The target was DNA-directed RNA polymerase subunit alpha from Blastopirellula.

Target sequence, possibly a single domain: MTRIPLNAAAQESESLMSKLEMSTAEIGLTVRTTNCLEERGIFTVRDLLNCTRADLLSISNFGEKTLEEVYASLESIGFYRKARQAMAV

Starting minibinder: SEAEFLARVKRMLAKMAAFLKRQKARVAAGKDSLRLFKEVEEFLNVHAREIKAIVQNRKDGKITRAQYEQQILDHVEVVYIVMDFIERNQ

Predicted starting complex, target first:
């Protein structure tokens, strides 16, 4: 059993990878929101995380309410916003 | 002042580099997968390049100070989302 922590850590890393590979349809977004994202070529959680909030708000018919839907869904799988505090003293 | 903001940008870039150094050490120690590290490395490298390009655009007079600062903060937000995710799951 001496290798269980290493095996568990490696398995946890692959579990984290699977979250990055999840499609936008798999994280609980509405069909409307998913269609908006896919039209811009945004298909996975990885793709979403590569977009700034400004990138997302530039999408047609994608306003603050839709942006909050996206971030709420990201939060449900472990991705939390901390932006403004990060640049504070 | 804009000079103080630039200093914070440079500190953020240094934090990103230090974060990757720590993650690389964890891979070498067998604590994390190389595959996850490569994904995180690529993600942070893309945003570091964007941040550096924004700084250069400001120096070149292509964007206003307000645009420069907002564009930086938008990238920092996403970087911290990912770094926080990784750190909380270690």
């Amino acid at each position: 059993m001496t290798r269980i922590p290493l095996n568990a850590a490696a398995q946890e890393s692959e579990s984290l990878m699977s979250k990055l590979e999840m499609s936008t349809a798999e994280i609980g977004l509405t069909v409307r929101t998913t269609n908006c994202l896919e039209e811009r070529g945004i298909f996975t959680v990885r793709d979403l995380l590569n977009c700034t909030r400004a990138d997302l708000l530039s999408i047609s018919n994608f306003g603050e309410k839709t942006l909050e839907e996206v971030y709420a869904s990201l939060e449900s799988i472990g991705f939390y916003r901390k932006a403004r505090q990060a640049m504070a003293v | 002042s804009e000079a103080e903001f630039l200093a914070r940008v440079k500190r953020m870039l240094a934090k990103m580099a230090a974060f990757l150094k720590r993650q690389k050490a964890r891979v070498a120690a067998g604590k994390d997968s190389l595959r996850l590290f490569k994904e995180v490395e690529e993600f942070l490298n893309v945003h570091a390049r964007e941040i550096k390009a924004i700084v250069q655009n400001r120096k070149d007079g292509k964007i206003t100070r307000a645009q420069y600062e907002q564009q930086i903060l938008d990238h920092v937000e996403v970087v911290y989302i990912v770094m926080d995710f990784i750190e909380r799951n270690q």

None of these binders was made or assayed, and all structures and binding effects are predictions.

The first design carried E77Y, in the binder's third helix, where Glu77 had grazed the target's Arg53, Tyr71, Arg81 and Ala83. It greatly underperformed the starting design in silico. No reliable pose emerged, perhaps because an acid suited the nearby arginines better than a bulky, neutral ring.

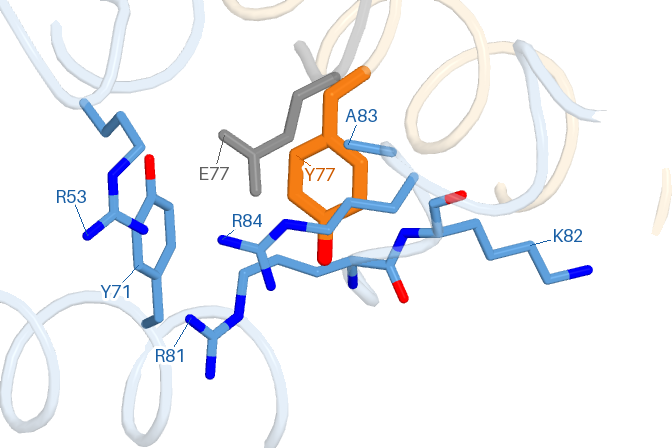
E77Y is laid onto the earlier pose, with the old side chain gray, the new one orange and target residues, including Arg53, Tyr71 and Arg81, blue. These views use one predicted model apiece and draw its polar contacts as dashes; the discussion ignores those that don't recur across predictions.

E77M replaced the same lightly touching glutamate with methionine. In silico, this underperformed the current lead, still the starting design, by a wide margin. Met77 rested against the target's Tyr71 and Ala83, but binder Arg35 lost its salt bridge to target Glu14. Again, removing negative charge may have been the cost.

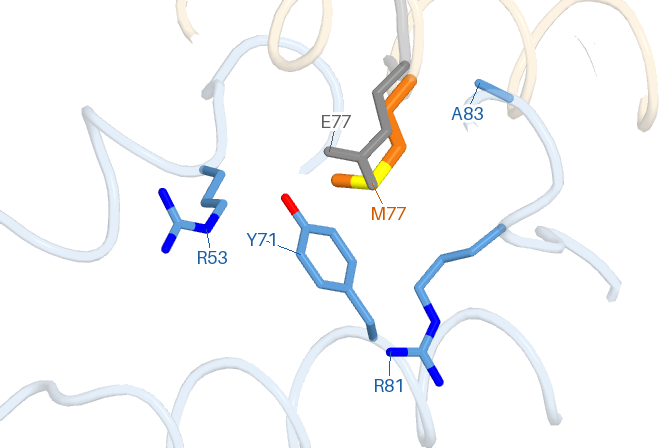
E77M is shown with target Arg53, Tyr71, Arg81 and Ala83.

V76M/F85L changed two third-helix residues: Val76 had touched target Met87, and Phe85 had lain against target Leu16, Lys19 and Phe79. The pair underperformed the current lead in silico. Met76 additionally reached target Ala88, and Leu85 traded target Lys19 for Gly78, while binder Phe5 left target Met87. The rearranged packing may have fitted less well, though neither change was isolated.

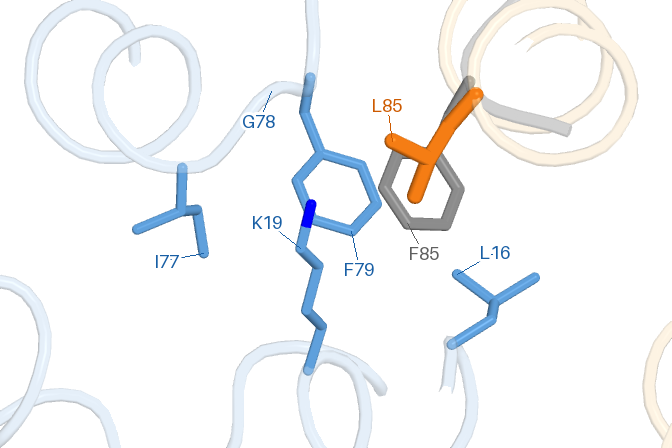
F85L appears beside target Leu16, Lys19, Gly78 and Phe79.

G30L altered a binder loop glycine that had no lasting target contact. The design underperformed heavily in silico and could not be placed with confidence. Contacts did not explain this, but glycine allows backbone turns that leucine may have strained.

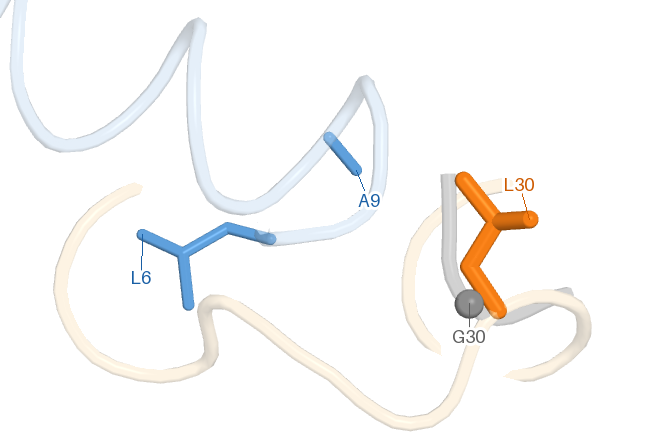
G30L is drawn with target Leu6 and Ala9.

In V78A/N89H, both changes fell in the third helix, where Val78 had met target Leu49 and Asn89 target Leu16. The result was a large underperformance in silico. Ala78 only brushed that first leucine, and His89 found no stable partner. Lost packing was a likely cause, with each change's share unknown.

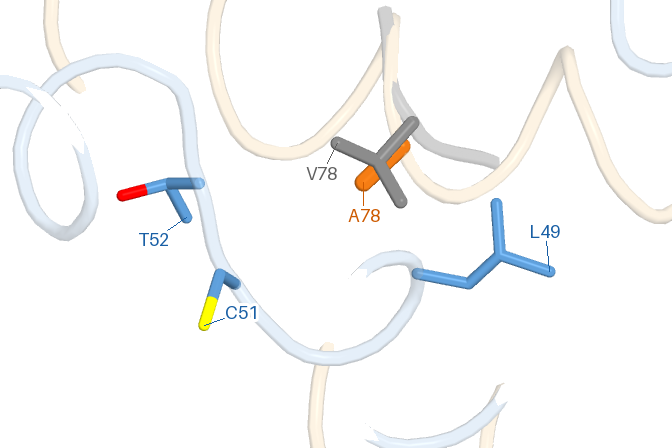
V78A is shown near target Leu49, Cys51 and Thr52.

D74P put proline into the third helix, where Asp74 had leaned on target Thr52 and Arg53. It underperformed the current lead in silico. The pose shifted, Pro74 met target Asn50 and Thr52, and binder Ser33 and Arg35 lost contacts with target Ser13, Glu14 and Met17. Proline, which lacks a backbone amide hydrogen, may have distorted the helix.

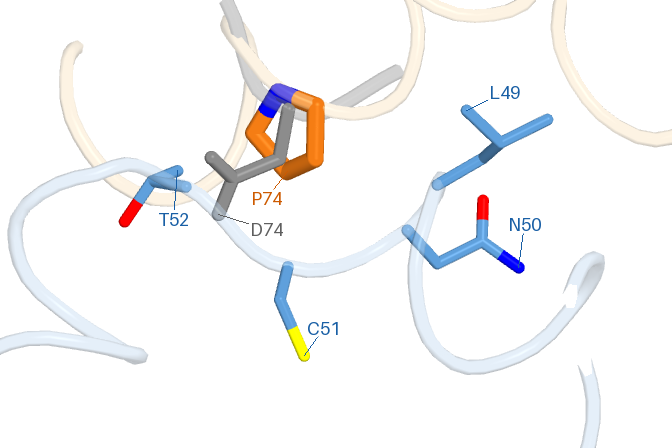
D74P appears with target Asn50 and Thr52, the old binder laid onto the new pose.

Next came I81E, at a third-helix isoleucine that had nestled against target Phe79, Tyr80 and Arg81. In silico it underperformed severely. No dependable pose was found, plausibly because burying a charge against this partly aromatic patch meant stripping away its water.

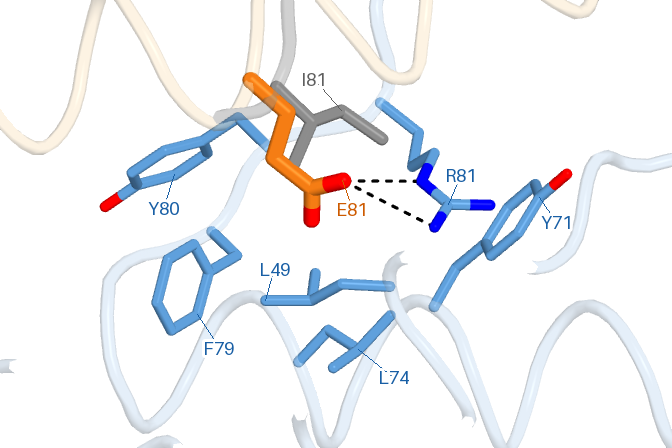
I81E is drawn among target Phe79, Tyr80 and Arg81.

E39D/E77A shortened two glutamates. Glu39, in the second helix, had touched target Met17 and formed a salt bridge with target Arg46, while Glu77 had skimmed target Arg53 and Arg81. This design greatly underperformed the current lead in silico and gave no trustworthy pose. Losing the acid at position 77 fitted the earlier pattern, although the shorter Asp39 could also have contributed.

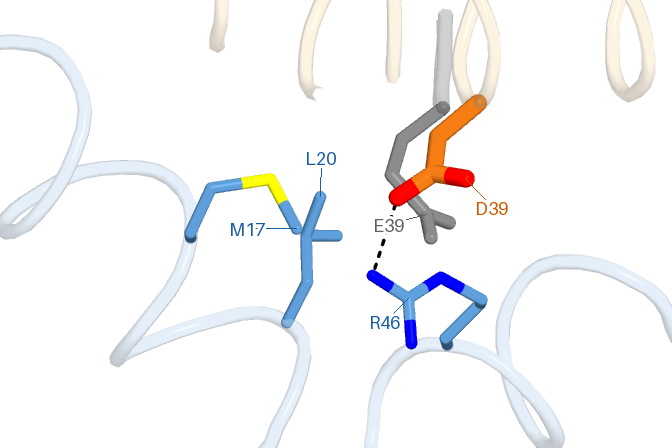
E39D is shown with target Met17, Leu20 and Arg46.

R35Y/F85Y introduced two tyrosines. Arg35, in the second helix, had formed salt bridges with target Glu14 and Glu21 and touched Met17; binder Phe85 had covered target Leu16, Lys19 and Phe79. The combination underperformed by a large margin in silico. Tyr85 added a hydrogen bond to target Lys19, but Tyr35 kept only the methionine contact, pointing to the lost charge pairing.

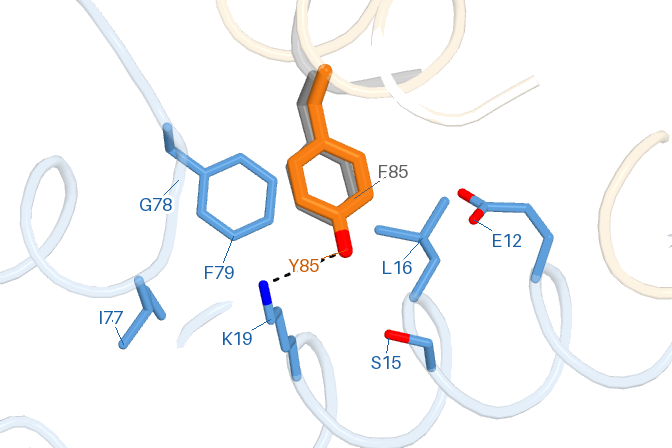
F85Y appears with target Leu16, Lys19, Gly78 and Phe79.

R35Y alone then replaced the arginine that had paired with target Glu14 and Glu21. It too underperformed heavily in silico, this time without a reliable pose. This change was therefore damaging by itself, probably because neutral tyrosine could not complement those acids.

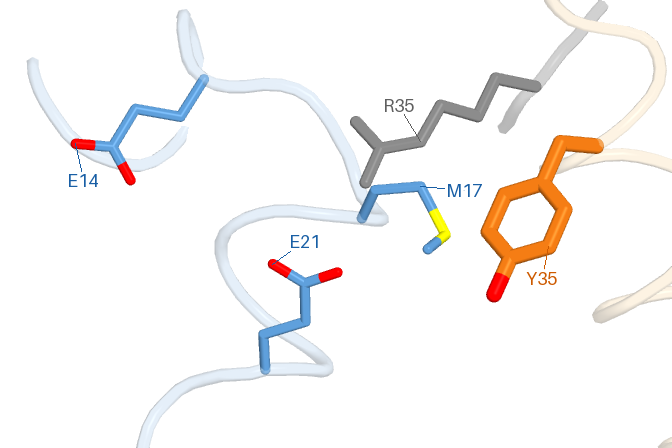
R35Y is drawn beside target Glu14, Met17 and Glu21.

D74Q/V76W returned to the third helix, where Asp74 had contacted target Thr52 and Arg53, and Val76 target Met87. In silico, the design greatly underperformed the current lead. Its placement was uncertain, so lost charge near the arginine and crowding by tryptophan both remained guesses.

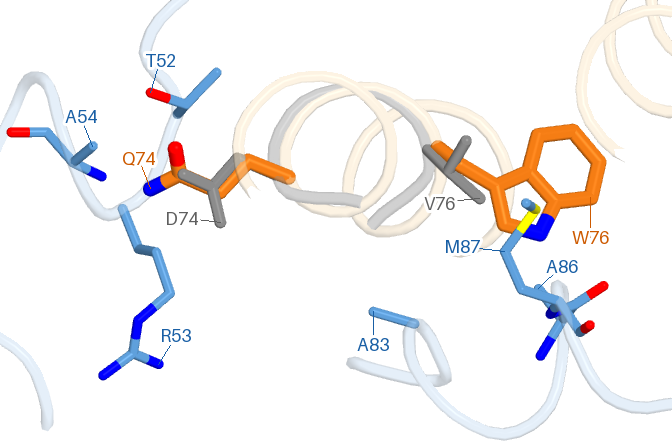
D74Q/V76W is laid onto the earlier pose, near target Thr52, Arg53 and Met87.

V46N changed a second-helix valine with no persistent target contact. It outperformed the starting design in silico and became the current lead. Binder Asn46 just grazed target Asn50. A polar amide may have suited this edge of the interface, though so faint a contact explained little.

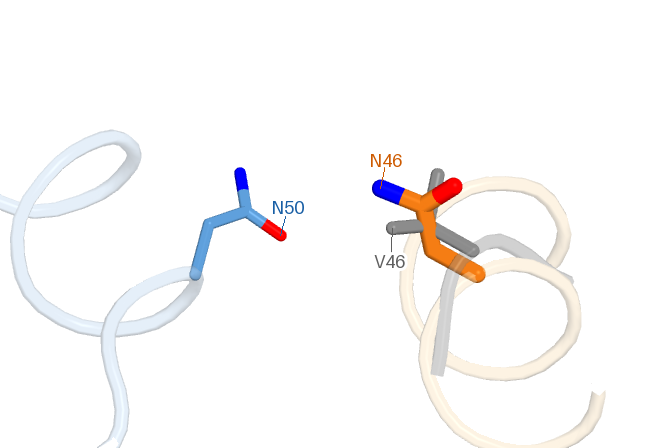
V46N is shown with target Asn50.

On that background came K15Y/E39V. Lys15, in the first helix, had no regular target partner, whereas Glu39 had touched target Met17 and paired with Arg46. The design outperformed the current lead in silico, and both changes were kept. Tyr15 made no steady contact, Val39 packed against target Met17 and Arg46, and binder Glu42 took over the salt bridge. Nonpolar packing with the charge pairing preserved may have helped, but neither change could be credited alone.

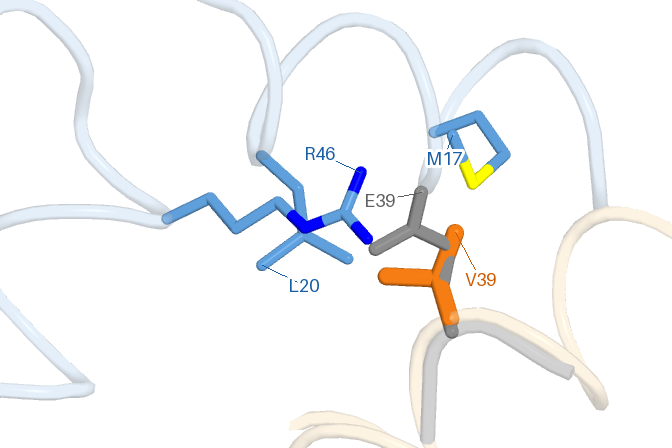
E39V appears beside target Met17, Leu20 and Arg46.

F43L/F85D replaced two rings: Phe43, in the second helix, had rested on target Leu49 and Asn50, and Phe85 on target Leu16, Lys19 and Phe79. In silico it roughly matched the current lead and was not kept. Leu43 retained its partners and added target Arg46, while Asp85 left target Leu16 and formed a salt bridge with Lys19. Binder Asn46 also hydrogen-bonded to target Asn50. Polar gains may have offset lost packing.

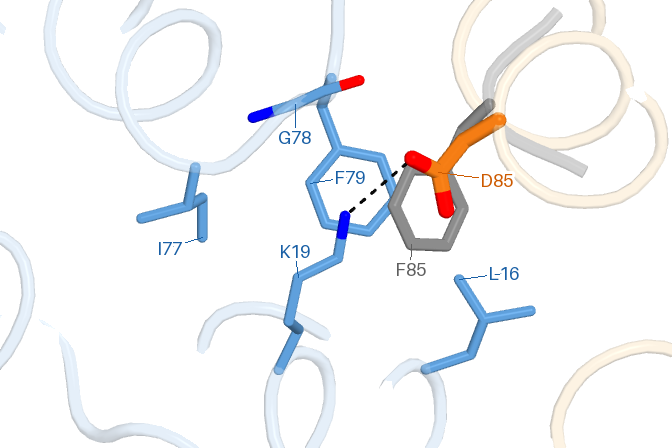
F85D is drawn with target Leu16, Lys19 and Phe79.

S33R lengthened a loop residue whose backbone had hydrogen-bonded to target Ser13. This design ran about level in silico, so the current lead stood. Arg33 kept that bond and lay against target Ala10 and Ser13, suggesting that the backbone mattered more here than the side chain.

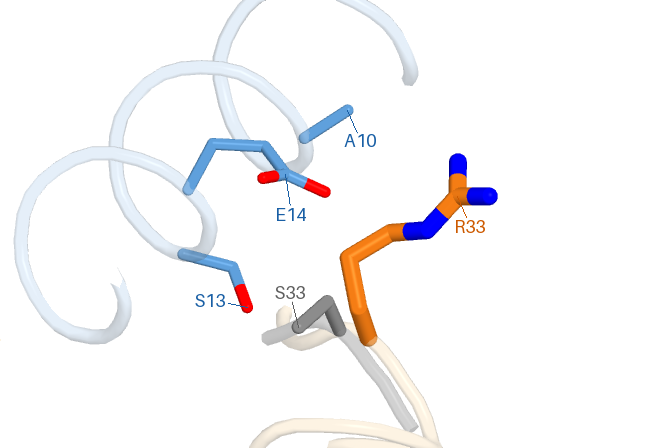
S33R is shown near target Ala10, Ser13 and Glu14.

D32M changed the neighbouring loop residue, an aspartate that had brushed target Ala9 and Ser13. It outperformed the current lead in silico and was kept. Met32 touched the same residues just as lightly, so contacts did not account for the gain.

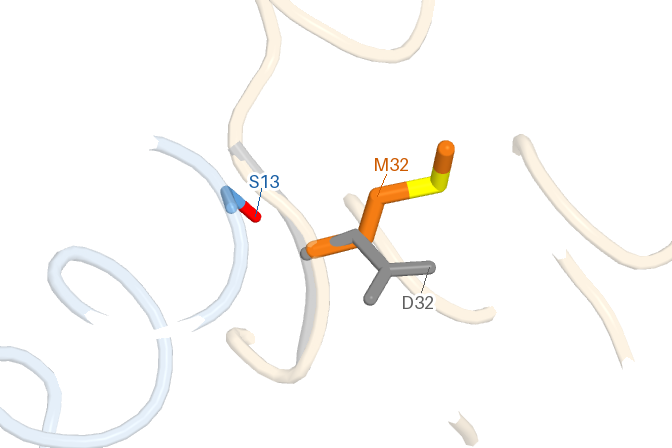
D32M appears with target Ser13.

The best design overall thus carried K15Y/D32M/E39V/V46N, and it far outperformed the start in silico.

Its sequence was: SEAEFLARVKRMLAYMAAFLKRQKARVAAGKMSLRLFKVVEEFLNNHAREIKAIVQNRKDGKITRAQYEQQILDHVEVVYIVMDFIERNQ

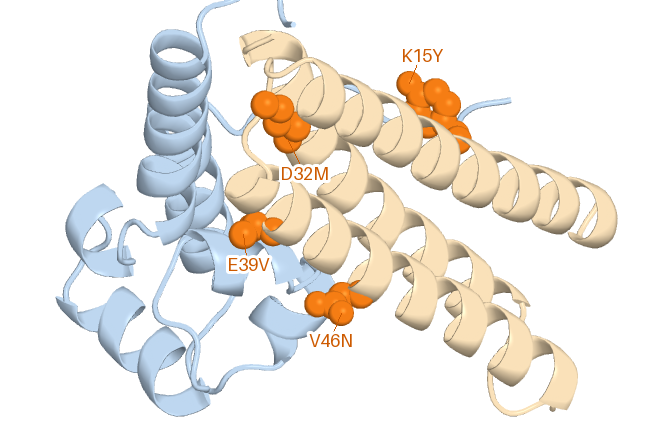
The whole final complex is shown with the target pale blue, the binder pale orange and the side chains changed by K15Y/D32M/E39V/V46N as orange spheres.

So what did this target want? The predictions favored nonpolar side chains along the binder's second and third helices. In the confidently modelled final interface, binder Leu36 and Val39 covered target Met17; binder Phe43, Val78 and Val82 gathered on target Leu49; and binder Ile81 and Phe85 met target Phe79. Binder Phe5, Met12, Leu73 and Val76 surrounded target Met87, and binder Tyr15 now reached target Ala88. The rings at binder positions 43 and 85 were replaceable, at least by leucine and aspartate together.

Around that core, the predictions favored complementary charges: binder Arg35 with target Glu14, binder Glu42 with target Arg46, and binder Glu77 with target Arg53. At the binder's margins they preferred Asn46 and Met32, for less certain reasons. They disfavored removing the charge at binder position 35 or 77, putting an acid at 81, placing proline at 74, and exchanging the loop's Gly30 for leucine.